User: The target is glutathione peroxidase: MSDTPPDRLSSDPRSPFHNAEAMDRGVGIRFNGVERDNVEEYCISEGWVRVPVGKSKDRRGNPMTMKVKGTVEAWFRSPSAE

The starting antibody Fv, numbered sequentially along each chain: VH: QVQLQESGPGLVKPSETLSLTCTVSGFSMSDYFLHWVRQAPGKGLEWLGVIFDPGLIMYNTPFTSRLTISVDTSKNQFSLKLSSVTAADTAVYYCARMHKPPFDHWGQGTLVTVSS VL: EIVLTQSPDFQSVTPKEKVTITCRASQSVGDDLHWYQQKPDQSPKLLIKHADELESGIPSRFSGSGSGTDFTLTINSLEAEDAATYYCQQGDELPVTFGQGTKLEIK

Predicted complex (target, then binder):
Amino acid sequence: MSDTPPDRLSSDPRSPFHNAEAMDRGVGIRFNGVERDNVEEYCISEGWVRVPVGKSKDRRGNPMTMKVKGTVEAWFRSPSAE
Amino acid sequence: QVQLQESGPGLVKPSETLSLTCTVSGFSMSDYFLHWVRQAPGKGLEWLGVIFDPGLIMYNTPFTSRLTISVDTSKNQFSLKLSSVTAADTAVYYCARMHKPPFDHWGQGTLVTVSS
Amino acid sequence: EIVLTQSPDFQSVTPKEKVTITCRASQSVGDDLHWYQQKPDQSPKLLIKHADELESGIPSRFSGSGSGTDFTLTINSLEAEDAATYYCQQGDELPVTFGQGTKLEIK
Repeated sequence: MSDTPPDRLSSDPRSPFHNAEAMDRGVGIRFNGVERDNVEEYCISEGWVRVPVGKSKDRRGNPMTMKVKGTVEAWFRSPSAE
Repeated sequence: QVQLQESGPGLVKPSETLSLTCTVSGFSMSDYFLHWVRQAPGKGLEWLGVIFDPGLIMYNTPFTSRLTISVDTSKNQFSLKLSSVTAADTAVYYCARMHKPPFDHWGQGTLVTVSS
Repeated sequence: EIVLTQSPDFQSVTPKEKVTITCRASQSVGDDLHWYQQKPDQSPKLLIKHADELESGIPSRFSGSGSGTDFTLTINSLEAEDAATYYCQQGDELPVTFGQGTKLEIK
């Protein structure tokens, strides 16, 4: 039975791509063949991740981020258990 | 005082590997995207690649098979290796930093000539 | 890849005149469009960041405007030292892309 994360997912609750259920299950992300744990947003079909840059924050206290094009893979860390 | 300085051989023979080092001071390399950009004589700026951390290295598409960018934090340096060079690789090579776009500091540039 | 197209490629200009250079992006970059000046045998120097913010130490005769896909760099009263090549650069995403450059010469 196939169980895959959303094509696009954001950790920002204000984003239309936020998904609390997916975030609660945990999502593993591999970018250009390397697993990363510090990804603010990704899109598999468009091929990018958004990563925090240094320690800088915007005026709302959120990390400043940079969109980086590349190959994205994602998987759920927890099984589907509802 | 933020500084970036390129160093390396100014003359490289065809088919060999071009190797450059950028030495930095005045900032922590871990806080910045560190880039290589080149400019062939009379031409525009050509982006080569970037390193942010060991898991985030990106090369411009034409260079993916020939280009390696690496960092040595103990020496405050990051490096470029470009294998199998030809005359088309003759250019001024710049290193530059990017915290959040734009590039706010550039090295002075170093000319590398590929000639027999 | 985001393509940046500058206009004009080359312009011969008279001191004290107003000069306008444009940069058009193939897709929206918001305000993440930056301008550089490069004089012969020198590295690029940042002039304008985020479309319209003047970098510290840059003379006020330089200004930038635009958002999305259409951007303009303006030199309000050209000085001889402004003879240089000007590049736009998008910072919306990696990989970085540059415009092809606009060369200004003094008549």

All structures and binding effects here are computed from modelled interfaces, not measured.

What does light G91M do?

Advisor: Predicted affinity falls sharply. Light G91 in CDR-L3 only grazes target M66, and with methionine there the complex has no reliable pose. There may be too little room for a large side chain.

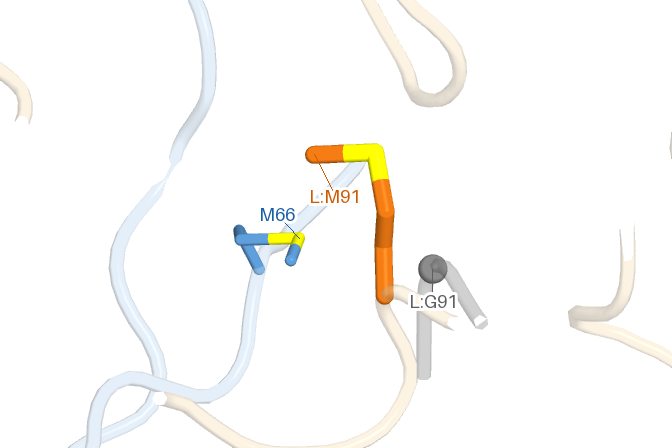
Light G91M is overlaid on the earlier pose near target M66, with the old residue gray, the new one orange and the target blue. These views use one predicted model apiece and draw its polar contacts as dashes; the description keeps to bonds found in a majority of the models.

User: What about heavy L56I?

Advisor: It ranks lower than the start. In CDR-H2, isoleucine rests against target R36, V51 and V68 just as leucine does, so local contacts do not explain the drop. Elsewhere, light D92 loses its salt bridge to target K67.

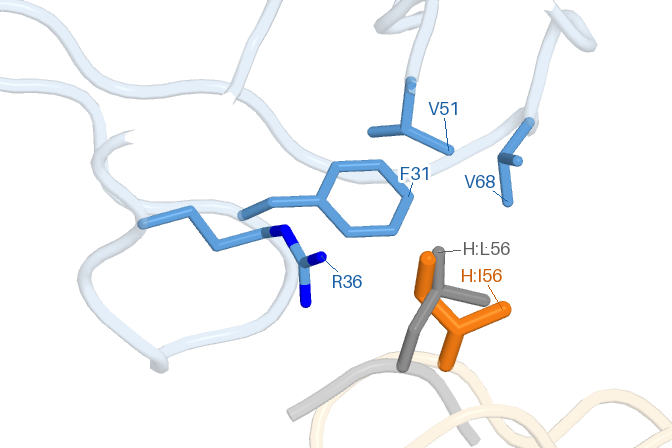
Heavy L56I is shown with target F31, R36, V51 and V68.

User: And heavy H99A + light E93W?

Advisor: The pair is expected to reduce affinity. Alanine removes a CDR-H3 hydrogen bond to target S56. Tryptophan in CDR-L3 adds packing against target W48 but gives up glutamate's salt bridge to target K67, and light D92 loses its bridge too. Neither edit can be blamed alone.

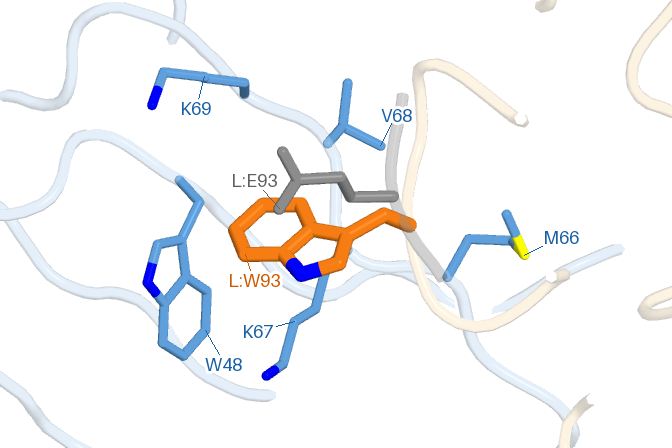
Light E93W appears with target W48, K67 and K69.

User: How does heavy L56V fare?

Advisor: It ranks far lower. The shorter valine merely brushes target R36 and no longer reaches V51 or V68. The pose shifts, and contacts rearrange on both antibody chains. Together with the isoleucine variant, this suggests the site prefers leucine's reach and shape to a side chain branched near the backbone.

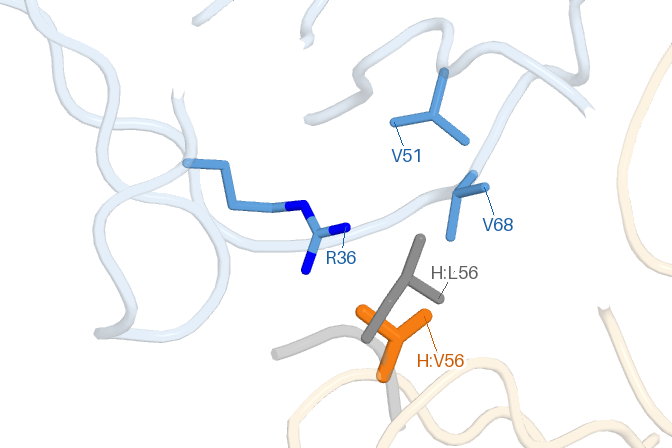
Heavy L56V is drawn beside target R36, V51 and V68.

User: What happens with heavy D53N + heavy L56I?

Advisor: Predicted affinity falls. Neutral asparagine in CDR-H2 loses aspartate's salt bridge to target R36, while isoleucine keeps target R36 and V51 but misses V68. Heavy L56I already ranks lower alone, so the cost of removing the charge is unclear.

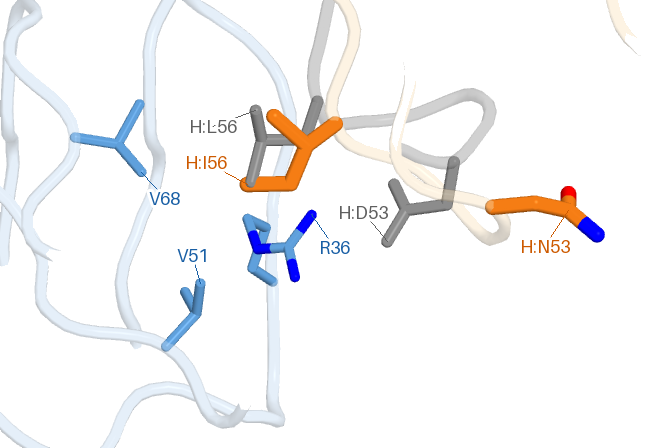
Heavy D53N + heavy L56I are shown with target R36, V51 and V68.

User: And heavy G55I?

Advisor: This variant ranks lower, leaving the start as the working design. The CDR-H2 backbone still hydrogen-bonds to target R36, and isoleucine adds contact with target N38. However, heavy D53 loses its salt bridge and heavy L56 comes away from target R36 and V51, which probably outweighs the gain.

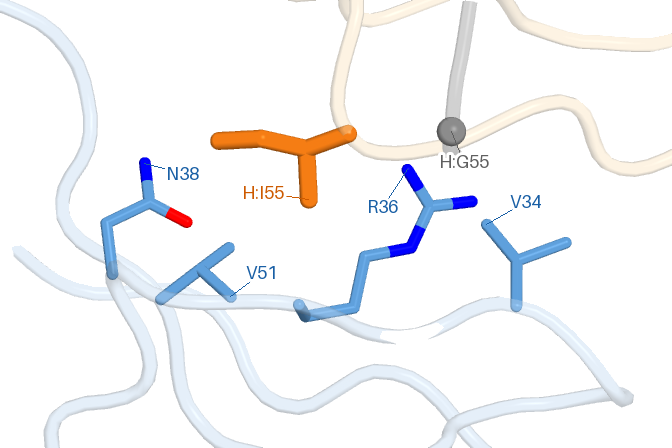
Heavy G55I appears among target V34, R36, N38 and V51.

User: What does heavy P101N do?

Advisor: Predicted affinity rises, and this becomes the working design. Both residues lie against target M66 from CDR-H3, but now heavy M98 also meets that methionine and heavy F33 reaches target V51. Removing proline's backbone constraint may let neighboring side chains settle onto this hydrophobic patch.

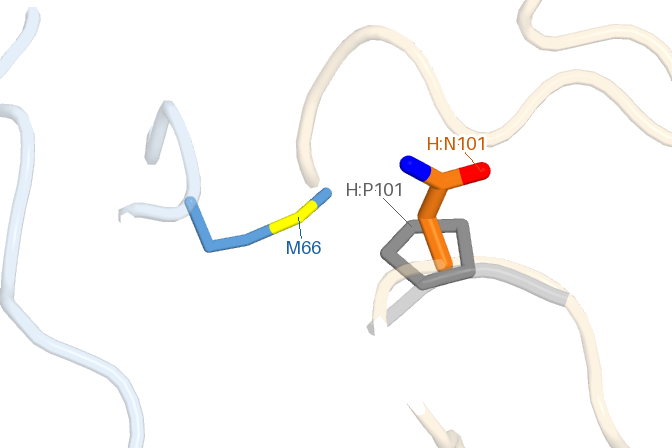
Heavy P101N is shown beside target M66.

User: How about heavy D31V + heavy N101F?

Advisor: They are expected to reduce affinity greatly. Beforehand, heavy D31 in CDR-H1 skims target V53 and G54, and heavy N101 contacts target M66. The variant has no dependable pose. Phenylalanine might crowd the interface, but the two effects cannot be separated.

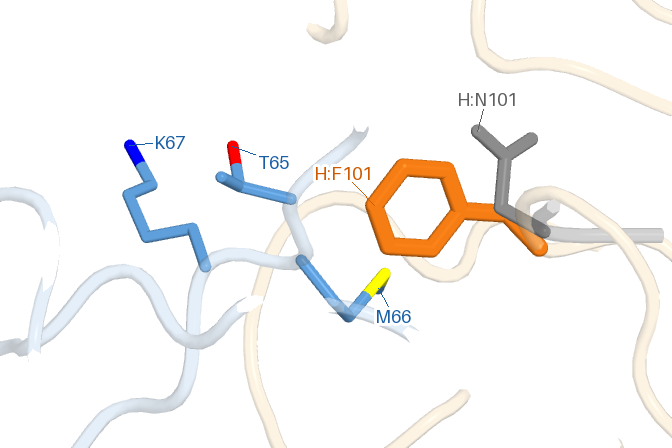
Heavy N101F is overlaid on the earlier pose with target T65, M66 and K67.

User: And heavy M58F + light E93M?

Advisor: That combination ranks much lower. Phenylalanine in CDR-H2 makes fuller contact with target V68, while the light-chain methionine reaches target W48 but cannot form a salt bridge with K67. Target K69 also loses its backbone hydrogen bond to light L94 and its contact with light P95, and heavy L56 leaves target V51. The added packing apparently cannot compensate.

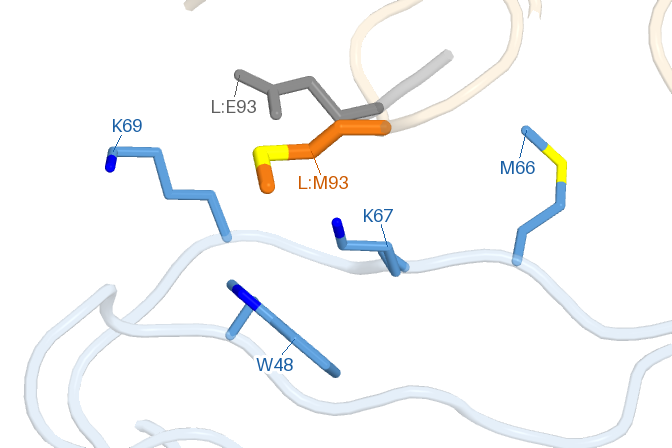
Light E93M is drawn with target W48, M66, K67 and K69.

User: What about light G91I?

Advisor: Predicted affinity falls steeply. In place of glycine's faint contact with target M66, there is no trustworthy pose to inspect. With two differently shaped side chains giving this result, the position probably needs glycine's small size or backbone freedom.

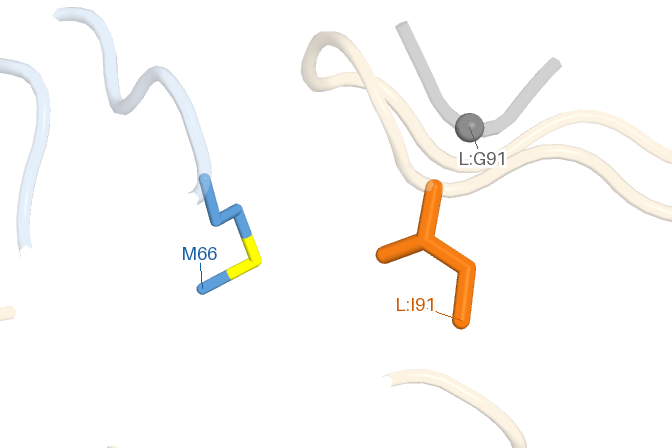
Light G91I appears near target M66.

User: How does heavy M98L + light E93D compare?

Advisor: It ranks far lower than the working design. The pose changes, with heavy residue 98 in CDR-H3 trading target M66 for V53 and M64. Aspartate keeps glutamate's charge but loses its contacts with target K67 and K69, only grazing M64. Its shorter reach may matter, though either edit could drive the rearrangement.

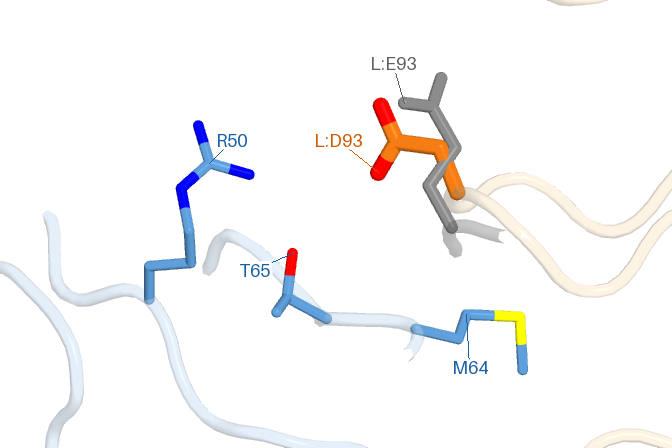
Light E93D is shown with target R50, M64 and T65, with the old binder overlaid on the new pose.

User: And heavy P102A?

Advisor: It ranks higher and is carried forward. Neither residue at this CDR-H3 position makes lasting contact with the target, so the effect is probably indirect, through loop shape. Heavy D31 gains a salt bridge to target K55, heavy G55 a backbone hydrogen bond to target R36, and heavy M98 contact with target V53. In exchange, heavy F33 leaves target V51, and light E93 loses its bridge to target K67 and its packing against K69.

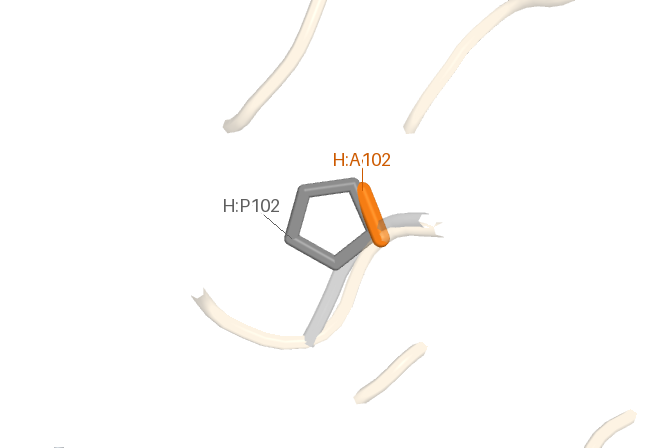
Heavy P102A is shown with the old binder overlaid on the new pose.

User: What happens with heavy G55F + light V96L?

Advisor: Predicted affinity is essentially unchanged, so neither edit is kept. Phenylalanine preserves the backbone hydrogen bond to target R36, and leucine in CDR-L3 skims target M66 as valine does. Light E93 gains a salt bridge to target K69 without evident net benefit. Heavy position 55 can apparently accommodate bulk in this setting.

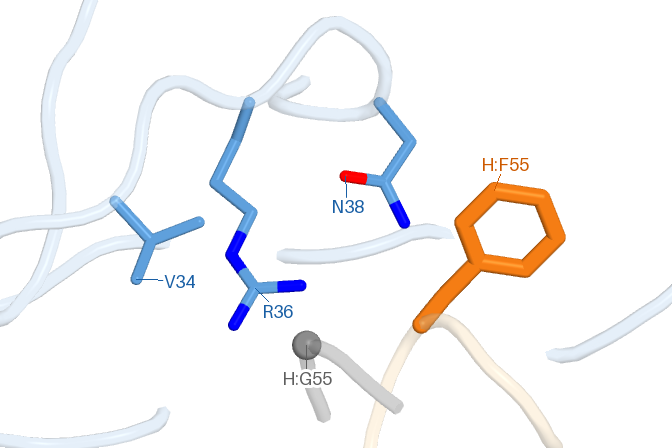
Heavy G55F appears with target V34, R36 and N38.

User: How about heavy F33A + heavy M98N?

Advisor: Together they are expected to enhance affinity, and both join the working design. Alanine in CDR-H1 gives up the ring's packing against target P52, V53 and M66, just brushing V53 and G54. Asparagine keeps target V53 but releases M66. Heavy F52 now meets target M66 and V68, and heavy L56 reaches target F31, although heavy G55 loses its hydrogen bond. Smaller residues may let CDR-H2 sit closer, but the credit belongs to the pair.

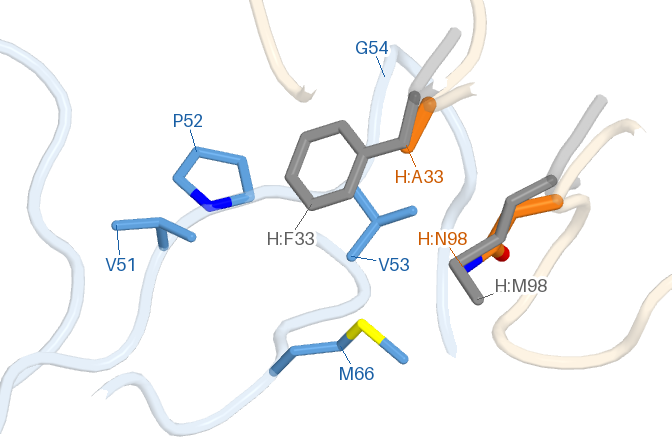
Heavy F33A + heavy M98N are drawn with target P52, V53, G54 and M66.

User: And light E53D?

Advisor: It ranks about the same and is not kept. Glutamate in CDR-L2 lies against target R59 and forms a salt bridge, whereas the shorter aspartate makes no persistent contact. Light D31 and D52 also pair with that arginine in the working design, which may make this bridge dispensable.

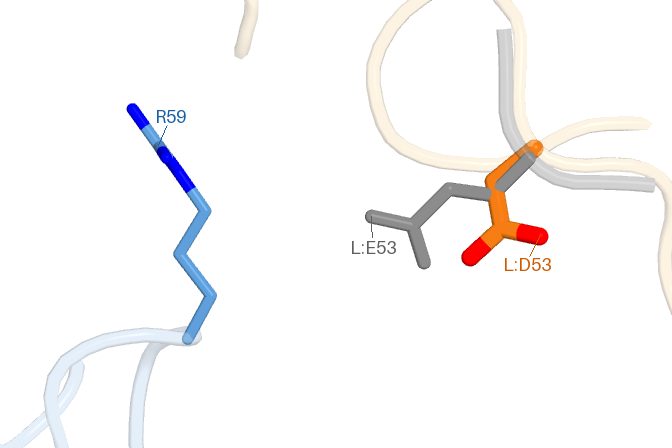
Light E53D is shown beside target R59.

User: Which design ranks highest overall, and what does this target want from a binder?

Advisor: The design with heavy F33A + M98N + P101N + P102A ranks highest, far above the start, and its interface is confidently predicted: VH: QVQLQESGPGLVKPSETLSLTCTVSGFSMSDYALHWVRQAPGKGLEWLGVIFDPGLIMYNTPFTSRLTISVDTSKNQFSLKLSSVTAADTAVYYCARNHKNAFDHWGQGTLVTVSS VL: EIVLTQSPDFQSVTPKEKVTITCRASQSVGDDLHWYQQKPDQSPKLLIKHADELESGIPSRFSGSGSGTDFTLTINSLEAEDAATYYCQQGDELPVTFGQGTKLEIK

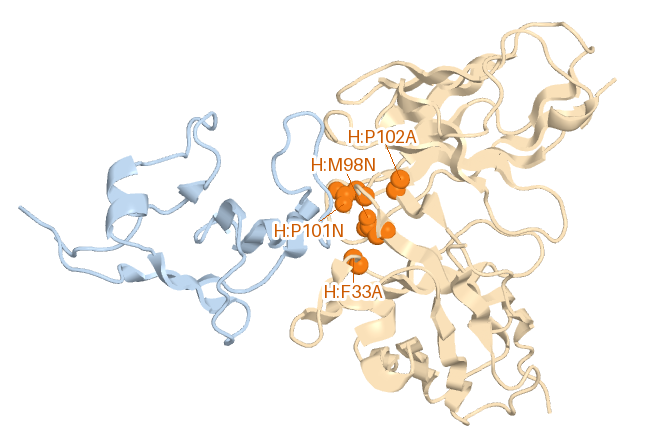
The final complex shows the target in pale blue and the binder in pale orange, with side chains that differ from the start as orange spheres.

The predictions favor hydrophobic side chains over the target's strand residues V51, M66 and V68, supplied by heavy F52, L56 and M58 and light L94. Around them, acidic residues meet basic ones: heavy D31 with target K55, heavy D53 with target R36, light D92 with target R50, light E93 with target K67, and a light-chain cluster with target R59. Light D92 and L94 also form backbone hydrogen bonds with target K67.

In CDR-H3, the predictions prefer asparagine at heavy 101, which contacts target M64, T65 and M66, and alanine at heavy 102 over the prolines. They also favor the smaller heavy A33 and N98 as a pair. They disfavor bulk at light G91 and isoleucine or valine at heavy L56. Every variant replacing light E93 also ranks lower, though always with a second edit, so keeping that glutamate is the cautious choice.